The target was an SRPBCC family protein from Actinomycetes, possibly a single domain of it.

Target sequence: MPIVDESIVIPVPPEEVFDYIVEPANVPAFQATVQSCELLTDGPVGVGSHIKGTSKVLGFSFEWTAEVTEHNRPSRWVSKTIAGKLPFTVTYTITAEDNGTRMRYHIESPTGLGGVFGKLADAAVTRSYTHQVRSDLATLSEIPIHQHDQHGRGTATG

Starting minibinder sequence: PSLEEREEREERLRLIELMREQFRALMERVKDPDDPSRREFFEELLRLSEELVREDPGIPVEEMMEDFRALLQFFVNFLN

All structures and binding effects described here, however plausible, were computed rather than measured.

## Step 1: L48I+S49N+F75L

In the starting binder, L48 and S49 of helix 2 lay against target L120 and F117 respectively, and F75 of helix 3 met target F60. With L48I+S49N+F75L, affinity was predicted to fall sharply. No reliable pose emerged, so new contacts could not be read. Branching close to the backbone may have made isoleucine a poor fit at position 48, but the substitutions were not separated.

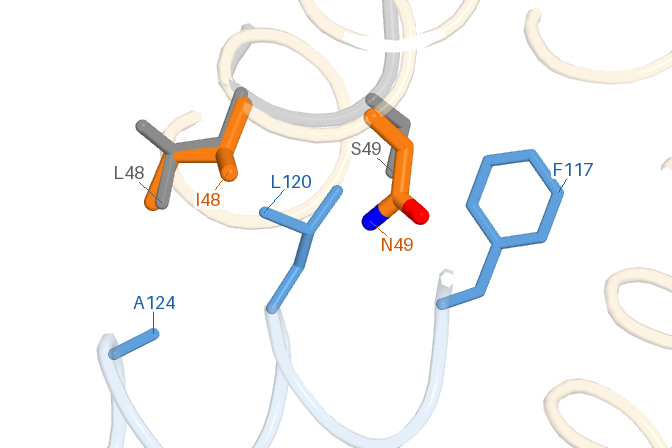
L48I and S49N laid onto the earlier design's pose near target F117, L120 and A124, with old side chains gray, new ones orange and target residues blue. Dashes in these pictures mark polar contacts in a single prediction; a bond that most other predictions lack is treated as absent in the text.

## Step 2: S37E+R38Q+L79M

Binder S37 rested on target L58, R38 hydrogen-bonded to the backbone of target G59, and L79 touched target F60. The binder with S37E+R38Q+L79M was expected to bind more avidly than the starting design, and it became the current lead. E37 and M79 kept their predecessors' partners, while Q38 retained the hydrogen bond and also reached target F60. Glutamine may have supplied a donor that lay more snugly against this nonpolar patch, although its contribution was not isolated.

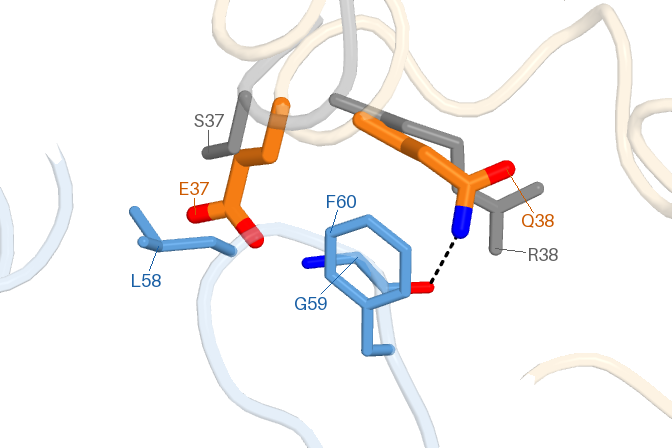
R38Q and S37E beside target L58, G59 and F60.

## Step 3: F68I+F78V+N80Q

On binder helix 3, F68 contacted target F117, and F78 lay among target F60, F62, K85 and L86, its backbone hydrogen-bonding to K85. The terminal N80 only grazed that lysine. The binding prediction for F68I+F78V+N80Q was greatly weakened relative to the current lead, and the complex could not be modelled with confidence. Two aromatic rings had given way to shorter, β-branched side chains, which probably reached the target less well and suited the helix less.

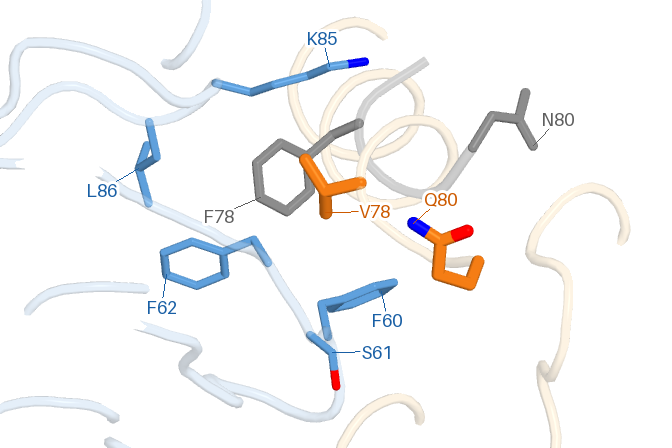
F78V and N80Q with target F60, S61, F62, K85 and L86.

## Step 4: F41L+F78N

Binder F41, on helix 2, bridged target L58 and F60 on one side and A124 and V125 on the other, while F78 occupied the site by target F60 and L86. Next to the current lead, the F41L+F78N variant was predicted to bind far worse. Its placement was uncertain. Leucine may have been too small to span the surface that F41 covered, and asparagine would have brought a polar amide into largely hydrophobic surroundings.

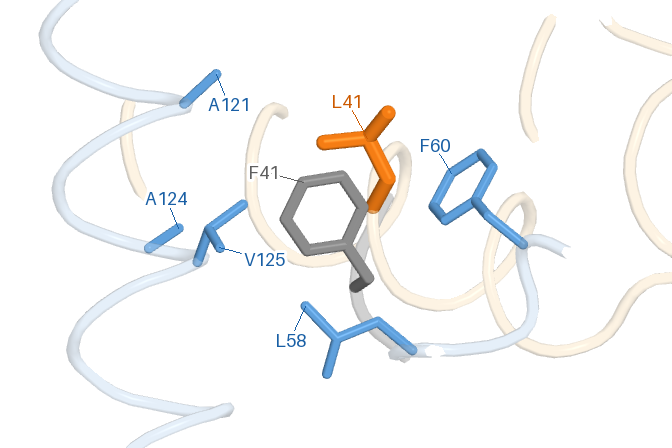
F41L laid onto the earlier design's pose among target L58, F60, A121, A124 and V125.

## Step 5: D67H+M79L

Binder D67 sat against target G115, V116 and F117 and hydrogen-bonded to the V116 backbone, while M79 touched target F60. D67H+M79L was computed to be a regression from the current lead, with no dependable pose. Because leucine at position 79 had been compatible with the starting complex, histidine was the likelier cause. Its ring may have fitted poorly at the start of the target helix, where exposed backbone NH groups typically favor a compact acceptor.

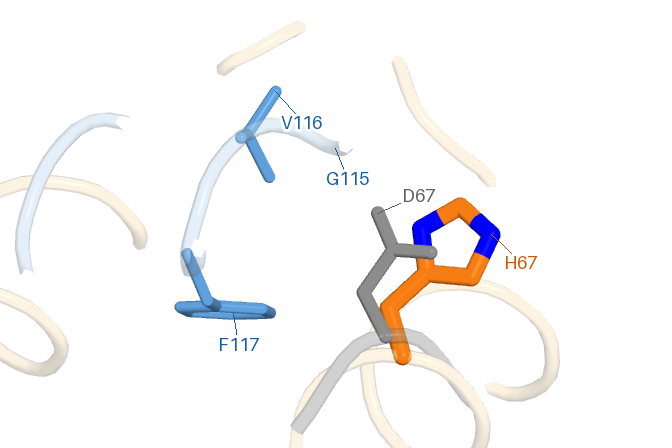
D67H beside target G115, V116 and F117.

## Step 6: A70N+L71Q+F74Y

Binder A70 had no consistent partner, whereas its helix 3 neighbors L71 and F74 contacted target F117 and L113 respectively. Under A70N+L71Q+F74Y, the modelled affinity dropped steeply and the binder found no well-defined position. The amide of Q71 and the hydroxyl of Y74 would both have faced nonpolar side chains. The cost of stripping water from them without offering hydrogen bonds in return was a plausible explanation.

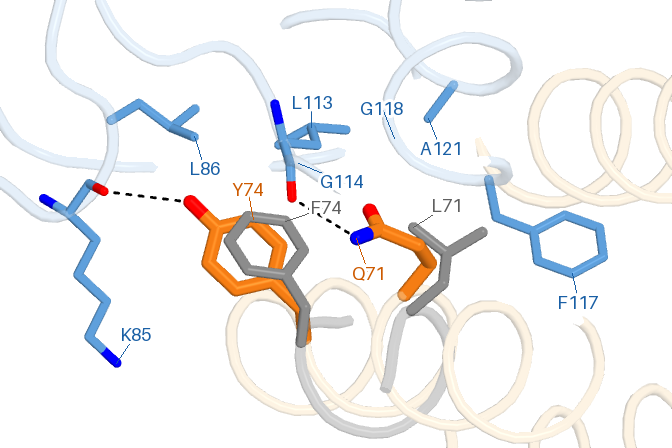
L71Q and F74Y near target L86, L113, F117 and A121.

## Step 7: L45D+L52G

Two turns apart on binder helix 2, L45 touched target L120 and A121, and L52 touched target V116, F117 and L120. The binder with L45D+L52G was expected to bind much less avidly than the current lead, and no credible complex was obtained. Aspartate would have pressed a charge against a hydrophobic face, while glycine tends to loosen a helix. Either effect could have accounted for the loss.

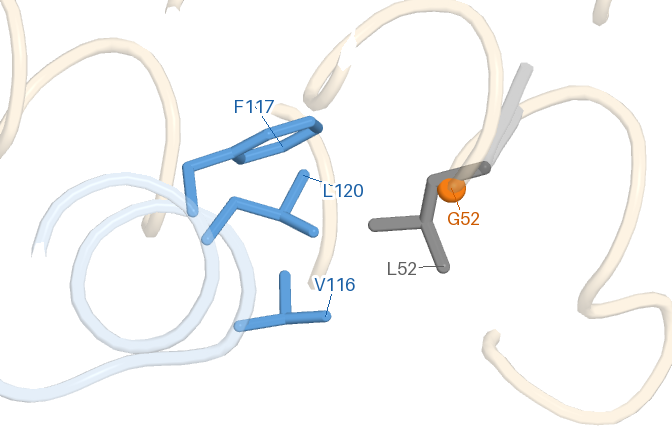
L52G laid onto the earlier design's pose beside target V116, F117 and L120.

## Step 8: D67S+F78L

This step returned to binder D67, at the backbone of target V116, and F78, among target F60, F62, K85 and L86. Predicted binding for D67S+F78L improved, and the variant replaced the current lead. S67 stayed against target G115 and hydrogen-bonded to the backbones of both V116 and F117, suggesting that a small hydroxyl could cap the target helix without burying a charge. L78 gave up target F62 but kept F60, K85 and L86, and binder N77 now made a backbone hydrogen bond to K85. Position 78 therefore did not need a ring, though credit for the gain could not be divided.

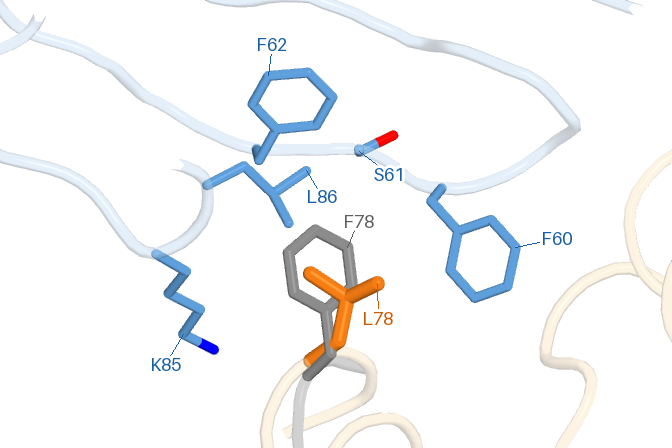
F78L with target F60, S61, F62, K85 and L86.

## Step 9: A70N+F75L

Binder A70 had made no lasting contact, and F75 lay against target F60. Next to the current lead, the A70N+F75L variant was predicted to bind better, and both substitutions were carried forward. N70 merely brushed target L113, L75 scarcely reached target F60, and binder L78 lost its contact with target K85, so the contacts did not explain the gain. The result did suggest that the losses in steps 1 and 6 had arisen from the accompanying substitutions.

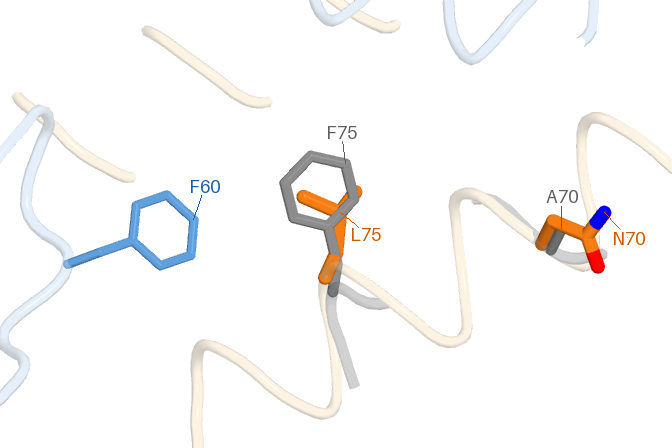
F75L and A70N with target F60.

## Step 10: L48I+L71I+M79E

Binder L48 contacted target L120, L71 lay against target L113 and F117, and M79 by now only skimmed target F60. L48I+L71I+M79E was computed to be a large regression from the current lead and gave no trustworthy pose. The isoleucines preserved hydrophobicity but changed shape, which may have upset the packing of both helices. Glutamate also put a charge near the target's aromatic ring.

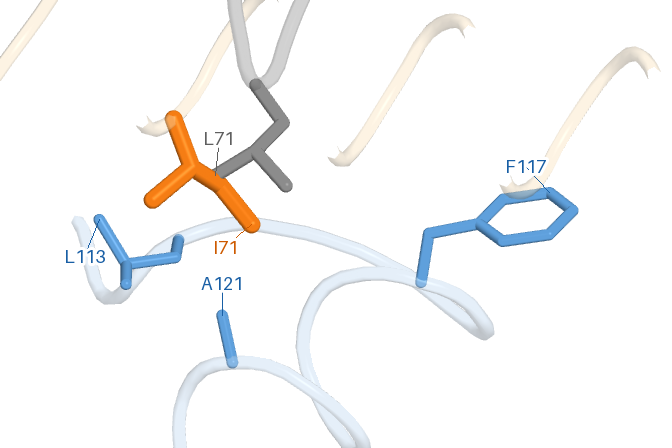
L71I near target L113, F117 and A121.

## Step 11: Q38N+F74W+L78M

Binder Q38 hydrogen-bonded to the target G59 backbone and touched F60, while F74 and L78 shared target L86 and contacted L113 and F60 respectively. With Q38N+F74W+L78M, affinity was predicted to fall markedly, and the binding geometry was left unresolved. Asparagine, one methylene shorter than glutamine, may have fallen short of the backbone, and tryptophan may have crowded the target leucines. The effect of methionine could not be distinguished.

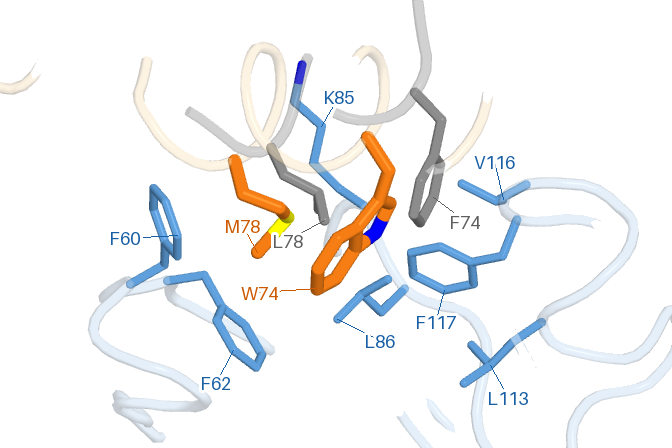
L78M and F74W near target F60, L86, L113 and F117.

## Step 12: L3P+M64L

Binder L3, near the start of helix 1, had no regular target contact, whereas M64 on helix 3 touched target V116 and F117. The binder with L3P+M64L was expected to bind less avidly than the current lead. P3 remained uninvolved, and L64 kept F117 but lost V116. Binder S67 also lost its contact with target G115, and binder E37 a hydrogen bond to the target G59 backbone. Methionine's longer, flexible chain probably seated the interface better, although an effect of proline on helix 1 could not be excluded.

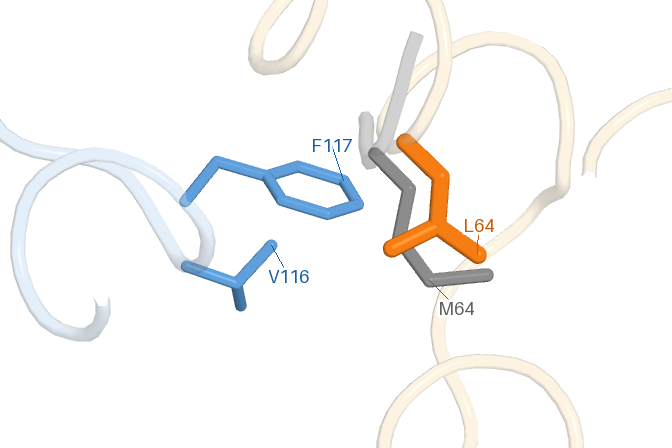
M64L beside target V116 and F117.

## Step 13: Q38L+L52W

At opposite ends of binder helix 2, Q38 engaged target G59 and F60, and L52 contacted target V116. The binding prediction for Q38L+L52W was much weaker than for the current lead, with no convincing arrangement of the chains. A leucine side chain could not have reproduced the hydrogen bond, and tryptophan may have been too bulky to sit beside the target helix.

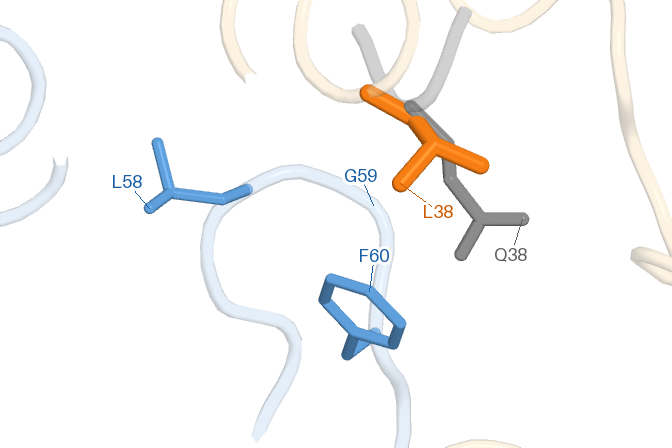
Q38L beside target L58, G59 and F60.

## Step 14: Q38V+L48V+I59M

Besides Q38 at the target G59 backbone, this step altered binder L48, which touched target L120, and the loop residue I59, which touched target V116. Next to the current lead, the Q38V+L48V+I59M variant was predicted to bind far worse and could not be placed reliably. Valine offered no side-chain donor at position 38 and less reach at 48, and two new β-branched residues may have weakened helix 2. The part played by M59 remained unclear.

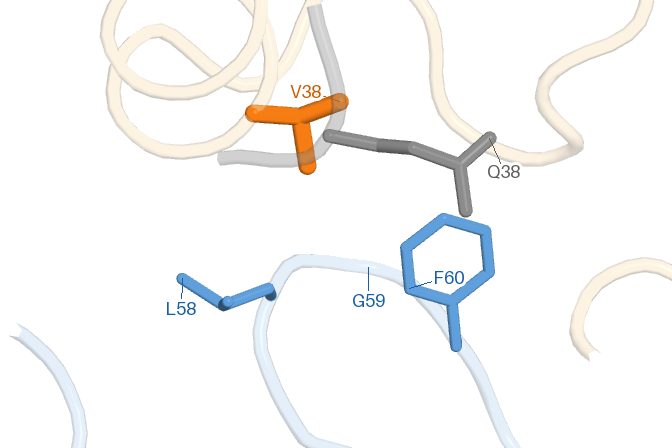
Q38V beside target L58, G59 and F60.

## Step 15: L45M+S67V+N80F

Binder L45 rested on target A121, S67 hydrogen-bonded to the backbones of target V116 and F117, and N80 lightly touched target K85. L45M+S67V+N80F was computed to be a severe regression from the current lead, without a settled pose. Valine lacked the oxygen that both aspartate and serine had offered the target backbone, making a lost helix cap the most economical, though untested, explanation.

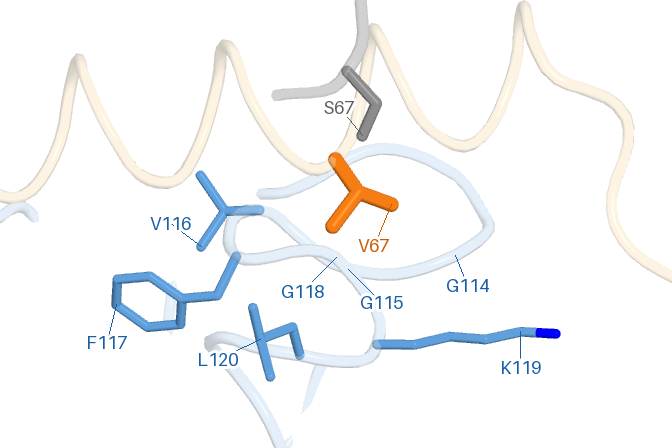
S67V beside the target segment from G114 to L120.

## Step 16: M19Y+M64A+S67F

Binder M19 of helix 1 and M64 and S67 of helix 3 all converged on target F117, with the latter two also engaging V116. With M19Y+M64A+S67F, the modelled affinity fell substantially and the pose became uncertain. Alanine would have removed hydrophobic cover, while the new rings may have crowded the site. Phenylalanine also could not have replaced the hydrogen bonds of serine.

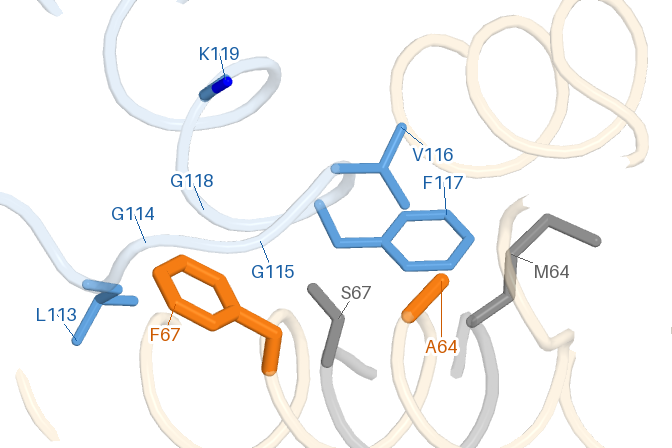
S67F and M64A laid onto the earlier design's pose beside target residues L113 to K119.

## Step 17: D35H+S49N+L52A

The binder loop residue D35 had only marginal contact with target K56 and G59, while S49 touched target F117 and L52 touched target V116. The binder with D35H+S49N+L52A was expected to bind more avidly than the current lead, and it took its place. H35 grazed target K56, N49 stayed on F117, and A52 made light contact with F117 and L120. Binder E37 lost its hydrogen bond to target G59, and S67 its packing against target F117. These changes offered no clear reason for the gain, though alanine may have relieved crowding while supporting the helix better than glycine.

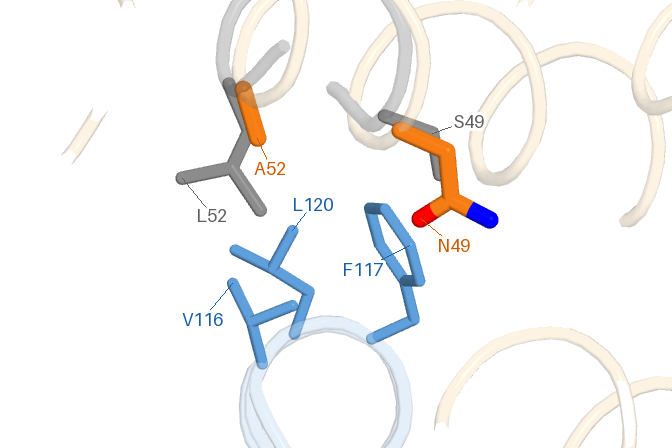
L52A and S49N near target V116, F117 and L120.

## Step 18: Q38E+A52R

Binder Q38 still hydrogen-bonded to the target G59 backbone and touched F60, and A52 sat just within reach of target F117 and L120. Predicted binding for Q38E+A52R was greatly weakened relative to the current lead, and no secure pose was found. Glutamate matched glutamine in size but would not normally donate a hydrogen bond, while arginine would have brought bulk and charge to a nonpolar site.

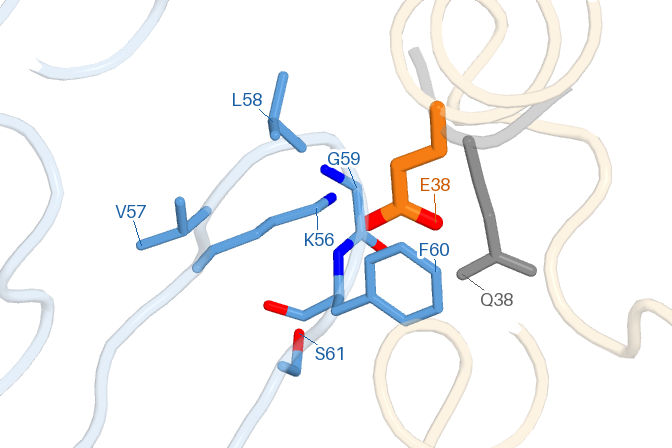
Q38E laid onto the earlier design's pose beside target residues K56 to S61.

## The resulting design

The best design was that of step 17, which carried D35H+S37E+R38Q+S49N+L52A+D67S+A70N+F75L+F78L+L79M. It was predicted to bind far better than the starting design, with a confidently modelled interface.

Final sequence: PSLEEREEREERLRLIELMREQFRALMERVKDPDHPEQREFFEELLRLNEEAVREDPGIPVEEMMESFRNLLQFLVNLMN

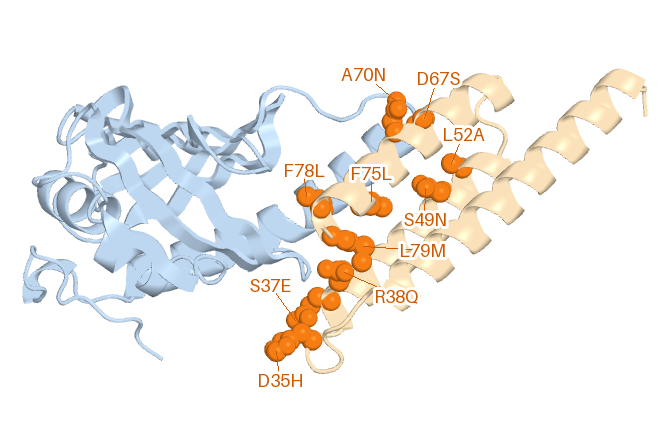
The final complex, with the target pale blue, the binder pale orange and side chains that differ from the start as orange spheres.

## What the target favored

The predictions favored hydrophobic enclosure of two target phenylalanines. Target F117 was surrounded by binder L15, M19, V53, M64 and F68, together with N49, while binder I59 covered the adjacent V116. Target F60 was met by binder F41, F42, L78 and M79. Binder F41 also reached target L58 and V125, L45 covered A121, and F74 lay on L86 and L113. Leucine served at binder positions 75 and 78, and alanine at 52, so larger side chains were not always needed.

The favored polar contacts were chiefly with the target backbone. Binder position 38 appeared to need a long hydrogen-bond donor for G59, such as glutamine or arginine, and position 67 a small oxygen-bearing side chain for the start of the V116 helix, with serine in the best design. A salt bridge from binder D32 to target K56 was present in both the starting and final designs but was never tested.

Because substitutions always came in groups, these preferences remained inferences. The predictions argued against short, nonpolar or acidic residues at binder position 38, rings or valine at 67, and glycine or very large residues at 52. They also disfavored charge at 45, polar side chains at 71 and 78, larger rings at 74, shorter side chains at 41 and 64, and β-branched replacements at 48, 68, 71 and 78.